# Mutations in an antibody Fv modelled against ribosomal protein uL29

The target was large ribosomal subunit protein uL29 from a Candidatus Woesearchaeota archaeon.

Target sequence: MKKHQIKQMNSEQVEKKLFELRKELLRLNSQRASGTNIENPGAVKSIRKDIARMLTLKNNSLREVINKQ

Starting Fv, heavy (HC) and light (LC) chains, each numbered sequentially: VH: QVQLQETGGGLVQPGGSMKISCVTSGFTFSDSQMSWVRQSPGKGLEWVAEIDSKALDYTTYYAPSVKGRFTVSRDDSQNMVYLQMNNLRAEDTGIYYCAQRGNLLGNFDYWGQGTTVTVSS VL: DIVLTQTPLTLPVSPGQRATISCRASQSVLLFGINFLNWYQQKPGQPPKLLVHAASVLASGVPARFSGSGSGTDFTLTIHPVEPEDFATYYCQQSVRSRTTFGGGTKLEIK

Here is the predicted structure of the unmutated complex.
């Protein structure tokens, strides 16, 4: 997911996307705990990176907009 | 200088169709979410429709009162946003504003002067 | 949909006095630690103008006599002291959802 796309998302879009990513992360972590690695091992890392990036950009974007004076 | 200017309003009969337009300048239109907000004495301010930027796949959103009858669209090469209004009703009468939607906070940073749509026999 | 209820509908005040306008939301507008509640001023023949965003942050160029407060579902716009140019209609807006909604408006009138 590109930084440019995240910057243009509204609050509800960010909330929904975070929910989807966290749900997928939970699913993949459940598979790993059972000893089954059915999907790309890099998927967990990629999802965690996307979650972290979204939270960082959202927080920075909110501060920027609030302080644009 | 940011400018938004609506055009295309006027008188139309119930059941008729009308297309209104908004030309913009002074901000990065292609990165912006654009909305139509209308105002009438009976309903005050009412958000009507919105279209996302290209980065968000030009996704469209509609208020329940207009869904299925109105279509929002945009032309990024001309910095324009449009609202096609079909099967118009008396309750659609009002001043239609084109507005730039703030990304994350979602307030309306810039508004046009409005174009009046009157649905009457 | 989140319904915003503004009270009063009409608020008569004299210049120099304090005006207090309420906006109540049917659901919380708090998300990511931010209240997605905005206030607009509208004068006749003009589009709305942003006064406050994020419940309490004044927009650029808005005089300090305006202030916003509240959290979750209950919000207040305060004007003190009221100046002659402040007689206008005020609207709240929730922007926590893409399907944004406005309050019914409060008309500030000279007493």
């Amino acid at each position: 997911m590109k930084k440019h796309q995240i910057k243009q998302m509204n609050s509800e879009q960010v909330e929904k996307k975070l929910f989807e990513l966290r749900k997928e992360l939970l699913r993949l972590n459940s598979q790993r705990a059972s000893g089954t690695n059915i999907e790309n091992p890099g998927a967990v890392k990629s999802i965690r990176k996307d979650i972290a990036r979204m939270l960082t950009l959202k927080n920075n974007s909110l501060r920027e907009v609030i302080n644009k004076q | 200088q940011v400018q938004l200017q609506e055009t295309g309003g006027g008188l139309v009969q119930p059941g008729g169709s009308m297309k209104i337009s908004c030309v913009t300048s002074g901000f990065t239109f292609s990165d912006s979410q654009m909305s139509w907000v209308r105002q009438s004495p009976g309903k005050g301010l009412e958000w009507v429709a919105e279209i996302d930027s290209k980065a968000l796949d030009y996704t469209t959103y509609y208020a329940p009162s207009v869904k299925g009858r109105f279509t929002v669209s945009r032309d990024d090469s001309q910095n324009m946003v449009y609202l096609q209004m079909n099967n118009l009703r008396a309750e659609d009468t009002g001043i239609y504003y084109c507005a730039q939607r703030g990304n994350l906070l979602g307030n309306f940073d810039y508004w046009g002067q409005g174009t009046t749509v009157t649905v009457s026999s | 949909d989140i319904v915003l209820t503004q009270t009063p509908l009409t608020l008569p005040v004299s210049p120099g006095q304090r005006a207090t306008i309420s906006c109540r939301a049917s659901q919380s507008v708090l998300l990511f630690g931010i209240n997605f509640l905005n206030w607009y001023q509208q004068k006749p023949g003009q589009p709305p103008k942003l006064l406050v965003h994020a419940a309490s942050v004044l927009a650029s160029g808005v005089p300090a006599r305006f202030s916003g407060s509240g959290s979750g579902t209950d919000f207040t716009l305060t004007i003190h002291p009221v100046e002659p140019e402040d007689f206008a209609t005020y609207y709240c807006q929730q922007s926590v959802r893409s399907r944004t909604t406005f309050g019914g408006g409060t008309k500030l009138e000279i007493k």

Every structure and effect reported here was computed rather than measured.

## Round 1

With LC F to V at position 36, L to E at 58 and S to N at 98 adopted, the binder was predicted to bind far more loosely. Originally, LC F36 lay against target S11, the LC L58 backbone hydrogen-bonded to target Q69, and LC S98 hydrogen-bonded to target N10 and E12. The variant had no reliable pose, so the cause was unresolved.

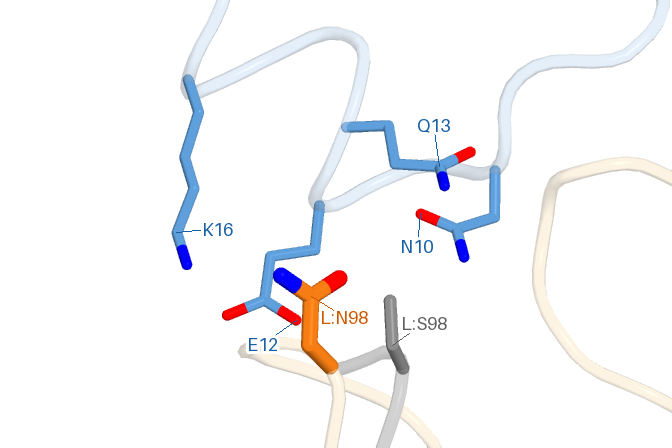
LC S to N at position 98, overlaid on the earlier pose near target N10, E12 and Q13, with the old side chain gray, the new one orange and target residues blue. These views use one predicted model apiece and draw its polar contacts as dashes; the description keeps to bonds found in a majority of the models.

## Round 2

The binder bearing HC G to K at position 102 and LC S to N at 56 outperformed the baseline in predicted binding, and replaced it. LC N56 formed a new hydrogen bond to target Q69, while neither residue at HC 102 made lasting contact. Target V65 exchanged HC L105 for LC A54 and V57 as packing partners. Neither mutation could be credited individually.

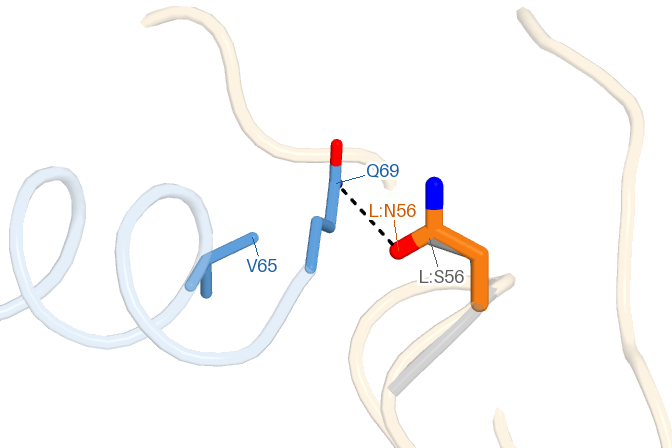
LC S to N at position 56 near target V65 and Q69, with the old binder overlaid on the new pose.

## Round 3

For LC A to L at position 54, the model indicated impaired binding. Both side chains rested on target V65, but with leucine, LC V57 lost target V65 and K68, and LC I34 lost target S61. New CDR-H3 contacts did not compensate. The added bulk may have displaced neighbouring LC residues.

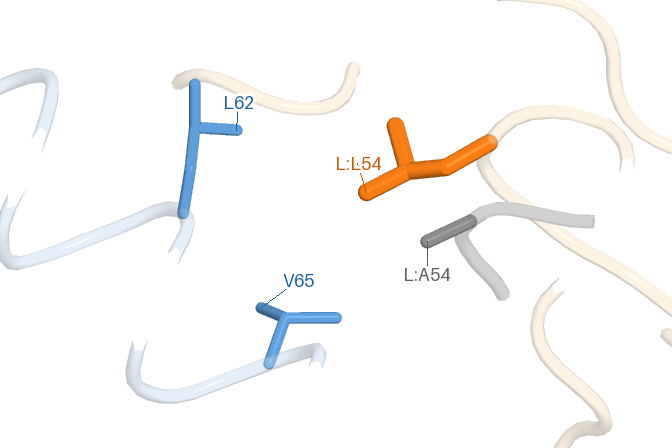
LC A to L at position 54, with target L62 and V65.

## Round 4

The variant with LC V to E at position 57 behaved as a severely compromised binder in the prediction. This CDR-L2 valine had packed against target V65 and K68, whereas glutamate yielded no dependable pose. Although it could in principle pair with the lysine, a carboxylate probably suited this nonpolar contact poorly.

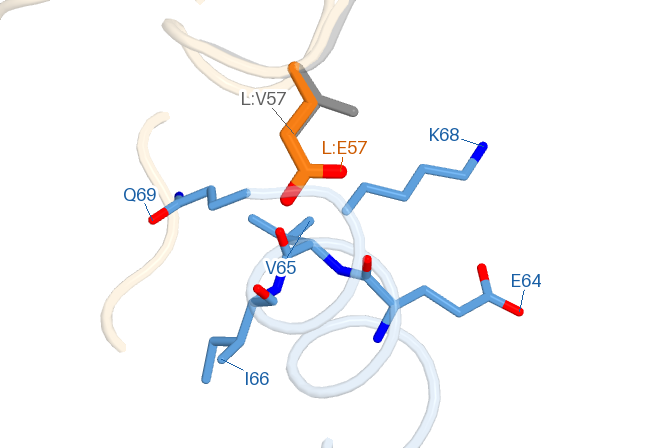
LC V to E at position 57, overlaid on the earlier pose near target V65 and K68.

## Round 5

The modelled interaction benefited from HC L to F at position 104, and this variant became the baseline. The CDR-H3 leucine had touched target S11 and S61. Phenylalanine kept these and reached target V14, L57 and K58, spanning two helical segments. The broader ring probably filled the space between them better, outweighing lost hydrogen bonds to target K7 and S11 elsewhere.

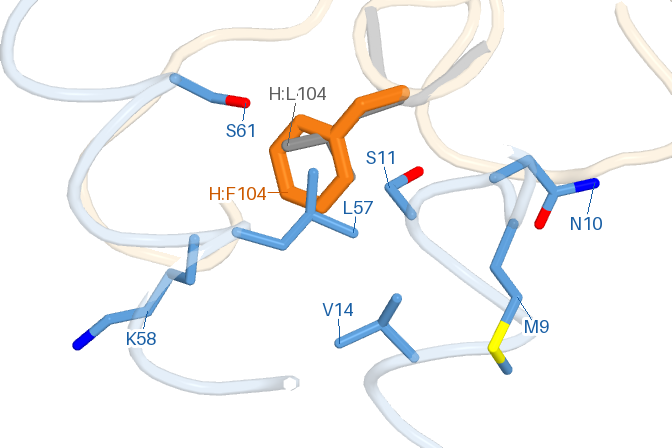
HC L to F at position 104, with target S11, V14, L57, K58 and S61.

## Round 6

The predicted effect of LC L to R at position 31 with LC S to D at 95 was strongly unfavorable for binding. LC R31 traded the leucine's packing on target S11 and E15 for a salt bridge with target E12, while LC 95 remained peripheral. The pose shifted, and HC S53 and A55 lost their hold on target Q8 and Q5, respectively. The new charge pair apparently could not offset this rearrangement.

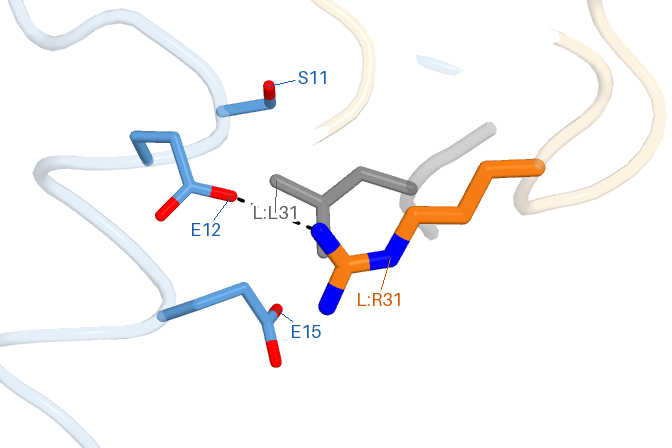
LC L to R at position 31, with target S11, E12 and E15.

## Round 7

Once HC L to E at position 56, LC F to W at 36 and LC V to L at 96 were introduced, much looser binding was predicted. HC L56 had covered target Q8 and M9, while LC F36 and the LC V96 backbone met target S11. No credible pose emerged. Charge beside the methionine or crowding around the serine could have been responsible.

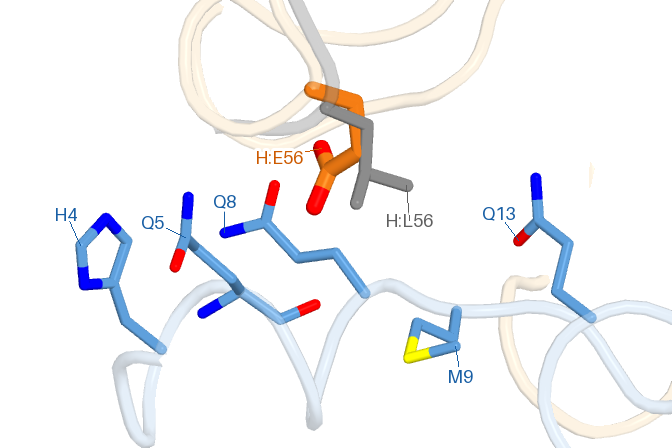
HC L to E at position 56, overlaid on the earlier pose near target Q5, Q8 and M9.

## Round 8

The binder bearing HC Q to G at position 33, HC D to L at 52 and LC N back to S at 56 was predicted to outperform the baseline, and was carried forward. HC G33 gave up the glutamine's hydrogen bond to the target Q8 backbone, and HC 52 still only grazed target Q13. LC S56 kept the hydrogen bond to target Q69, which therefore did not require asparagine. The contacts did not explain the gain.

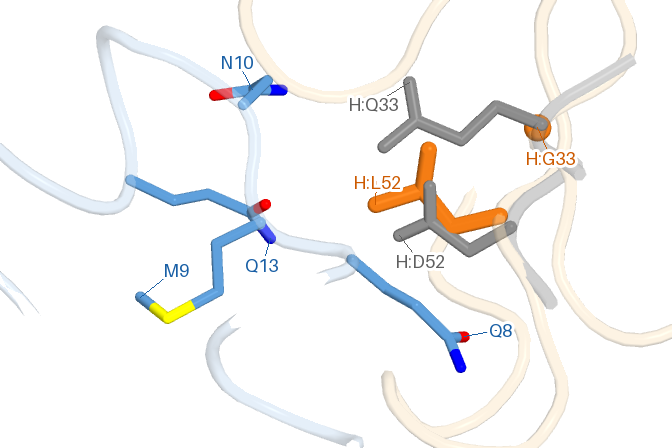
HC Q to G at position 33 and D to L at 52, with target Q8, M9, N10 and Q13.

## Round 9

The model returned impaired binding for LC A to R at position 54. Arginine left target V65 to pack on target L62 and hydrogen-bond to its backbone, and HC K102 gained a salt bridge with target E64. However, LC S56 lost target Q69 and, as in round 3, LC I34 and V57 lost target S61 and K68, respectively. Both results suggested that this position needed a small side chain.

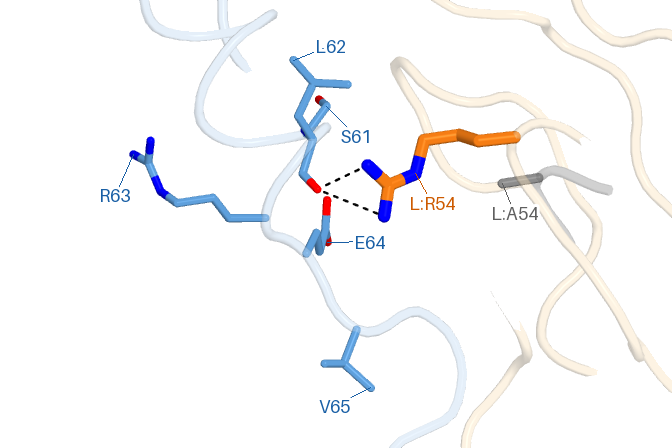
LC A to R at position 54, with target L62, E64 and V65.

## Round 10

The variant combining LC L to F at position 31, F to Y at 36 and R to P at 99 was modelled as a greatly compromised binder. LC L31 and F36 had both adjoined target S11, whereas LC R99 had no consistent contact. The larger side chains may have crowded the serine, or proline may have distorted CDR-L3, but no trustworthy pose was available to tell.

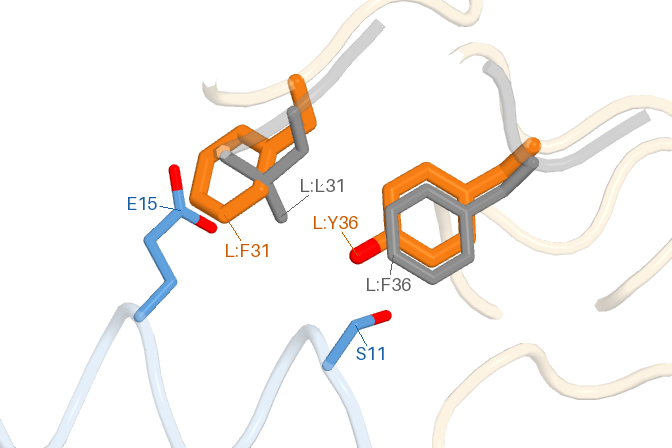
LC L to F at position 31 and F to Y at 36, overlaid on the earlier pose near target S11 and E15.

## Round 11

The predicted interaction suffered heavily with HC S to P at position 30 and LC R to M at 97, and no pose could be assigned reliably. HC S30 had only brushed target Q8, but LC R97 had formed salt bridges with target E12 and E15. Losing that positive charge was a plausible cause, although proline could also have altered CDR-H1.

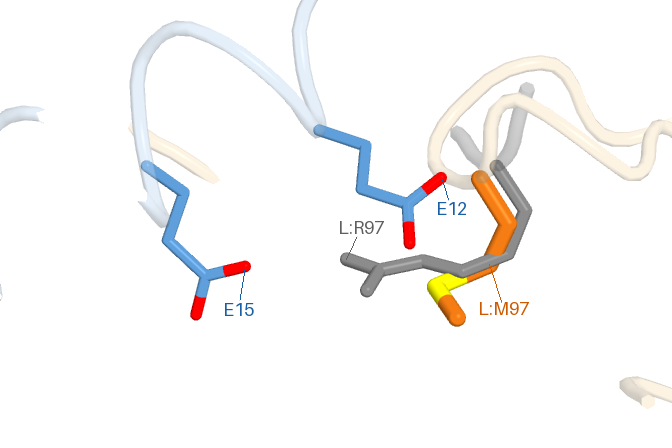
LC R to M at position 97, with target E12 and E15.

## Round 12

HC D to N at position 31, HC S to N at 53 and LC F to S at 32 were together computed to be highly unfavorable for binding. Both asparagines preserved hydrogen bonds to target Q8. LC F32 had covered target V14, E15, L18 and K58, whereas serine only hydrogen-bonded to E15 and K58. LC R97 also lost its salt bridges. Polar bonds seemed a poor substitute for aromatic coverage here, though that mutation was not isolated.

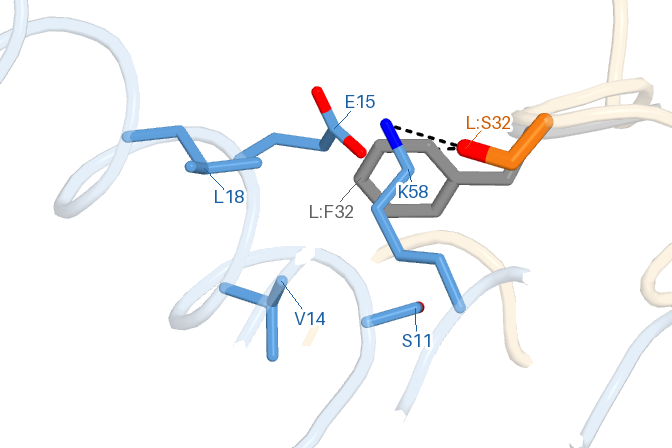
LC F to S at position 32, with target V14, E15, L18 and K58.

## Round 13

With LC F to L at position 36 and R to K at 97 in place, the binder was expected to bind more loosely. LC L36 scarcely reached target S11, where the ring had packed. LC K97 kept its charge but formed neither salt bridge with target E12 and E15. Arginine's reach and broad guanidinium group may have mattered, although the two effects could not be separated.

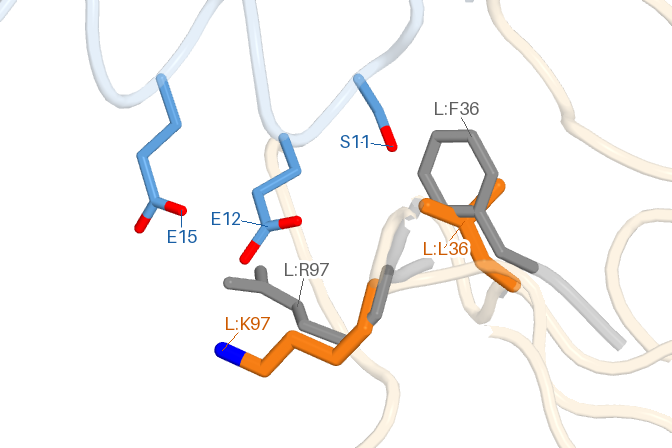
LC R to K at position 97 and F to L at 36, with target S11, E12 and E15.

## Round 14

The binder bearing HC F to S at position 104 and LC F to Y at 36 fell far below the baseline in predicted binding. LC Y36 still packed on target S11, but HC S104 merely skimmed target S61, vacating the space between the helices. Consistent with round 5, that lost packing probably contributed. HC K102 also approached the like-charged target K68.

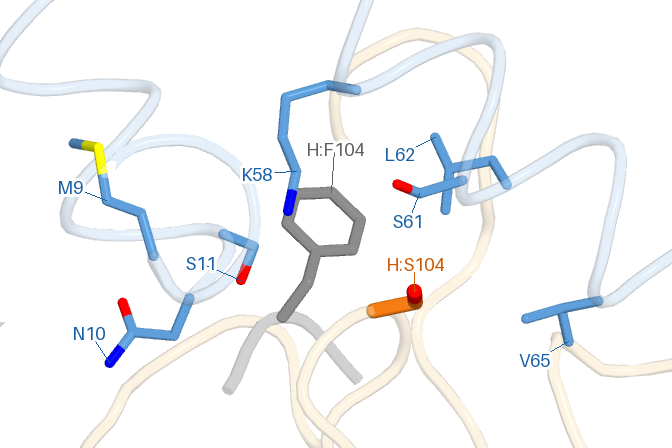
HC F to S at position 104, with target S11, K58 and S61.

## Round 15

Model output for HC F to Y at position 104 with LC I to S at 34 indicated greatly impaired binding. HC Y104 retained the phenylalanine's contacts and added a backbone hydrogen bond with target M9. LC S34 lost the isoleucine's packing on target S61 and L62, and CDR-L2 contacts with target K68 and Q69 lapsed. This pointed toward the serine, without excluding a cost from the tyrosine hydroxyl.

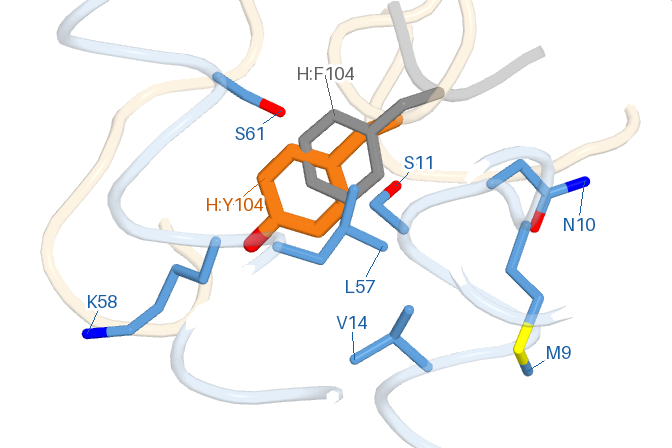
HC F to Y at position 104, with target M9, S11, V14, L57, K58 and S61.

## Round 16

The variant with LC L to Y at position 31 and I to V at 34 behaved computationally as a much weaker binder. LC Y31 added a hydrogen bond to target E15 and reached target K58 and L62, while LC V34 left target S61 for V65 and I66, keeping L62. Meanwhile, HC F104 and LC F32 both lost target V14. The new contacts seemed to come at the expense of that aromatic packing.

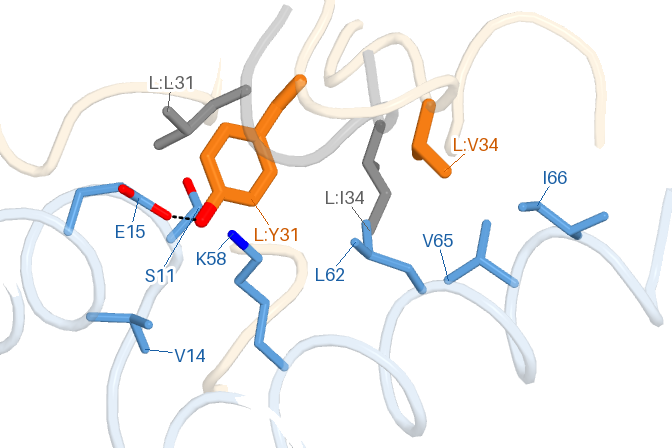
LC L to Y at position 31 and I to V at 34, with target V14, E15, K58, L62, V65 and I66.

## Final design

The round 8 design was the best overall, with far better predicted binding than the start and a moderately confident interface. It carried HC G33, L52, K102 and F104, with the LC back at its starting sequence.

Final sequence: VH: QVQLQETGGGLVQPGGSMKISCVTSGFTFSDSGMSWVRQSPGKGLEWVAEILSKALDYTTYYAPSVKGRFTVSRDDSQNMVYLQMNNLRAEDTGIYYCAQRKNFLGNFDYWGQGTTVTVSS VL: DIVLTQTPLTLPVSPGQRATISCRASQSVLLFGINFLNWYQQKPGQPPKLLVHAASVLASGVPARFSGSGSGTDFTLTIHPVEPEDFATYYCQQSVRSRTTFGGGTKLEIK

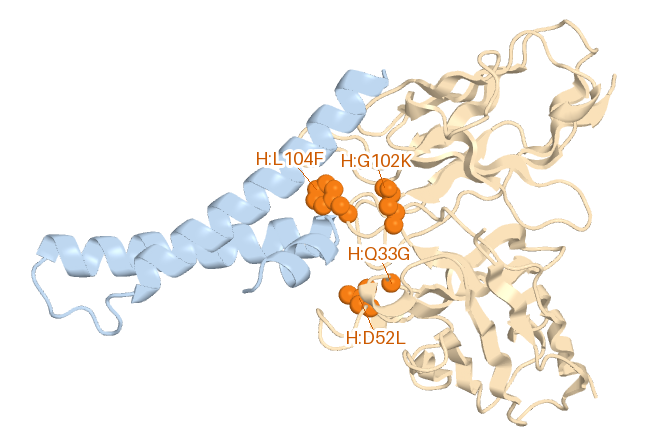
The whole final complex, with the target pale blue, the binder pale orange and side chains differing from the start as orange spheres.

## What the predictions favored

The predictions favored aromatic coverage of the target surface formed by V14, L18, L57 and K58, supplied by HC F104 and LC F32. Around these, they favored nonpolar LC L31, I34 and F36 against target S11, E15, S61 and L62, and a small LC A54 and nonpolar LC V57 against target V65. Target E12 and E15 were matched by the arginine at LC 97. HC D31 and S53 hydrogen-bonded to target Q8, HC L56 covered target Q8 and M9, and LC S98 hydrogen-bonded to target N10 and E12.

The clearest changes to avoid were enlarging LC 54 and placing an acid at LC 57. Replacing LC L31, F32, I34, F36 or R97, or shrinking HC F104, was also disfavored, although these were tested only in combinations. In the models, extra hydrogen bonds or salt bridges did not make up for disturbed packing.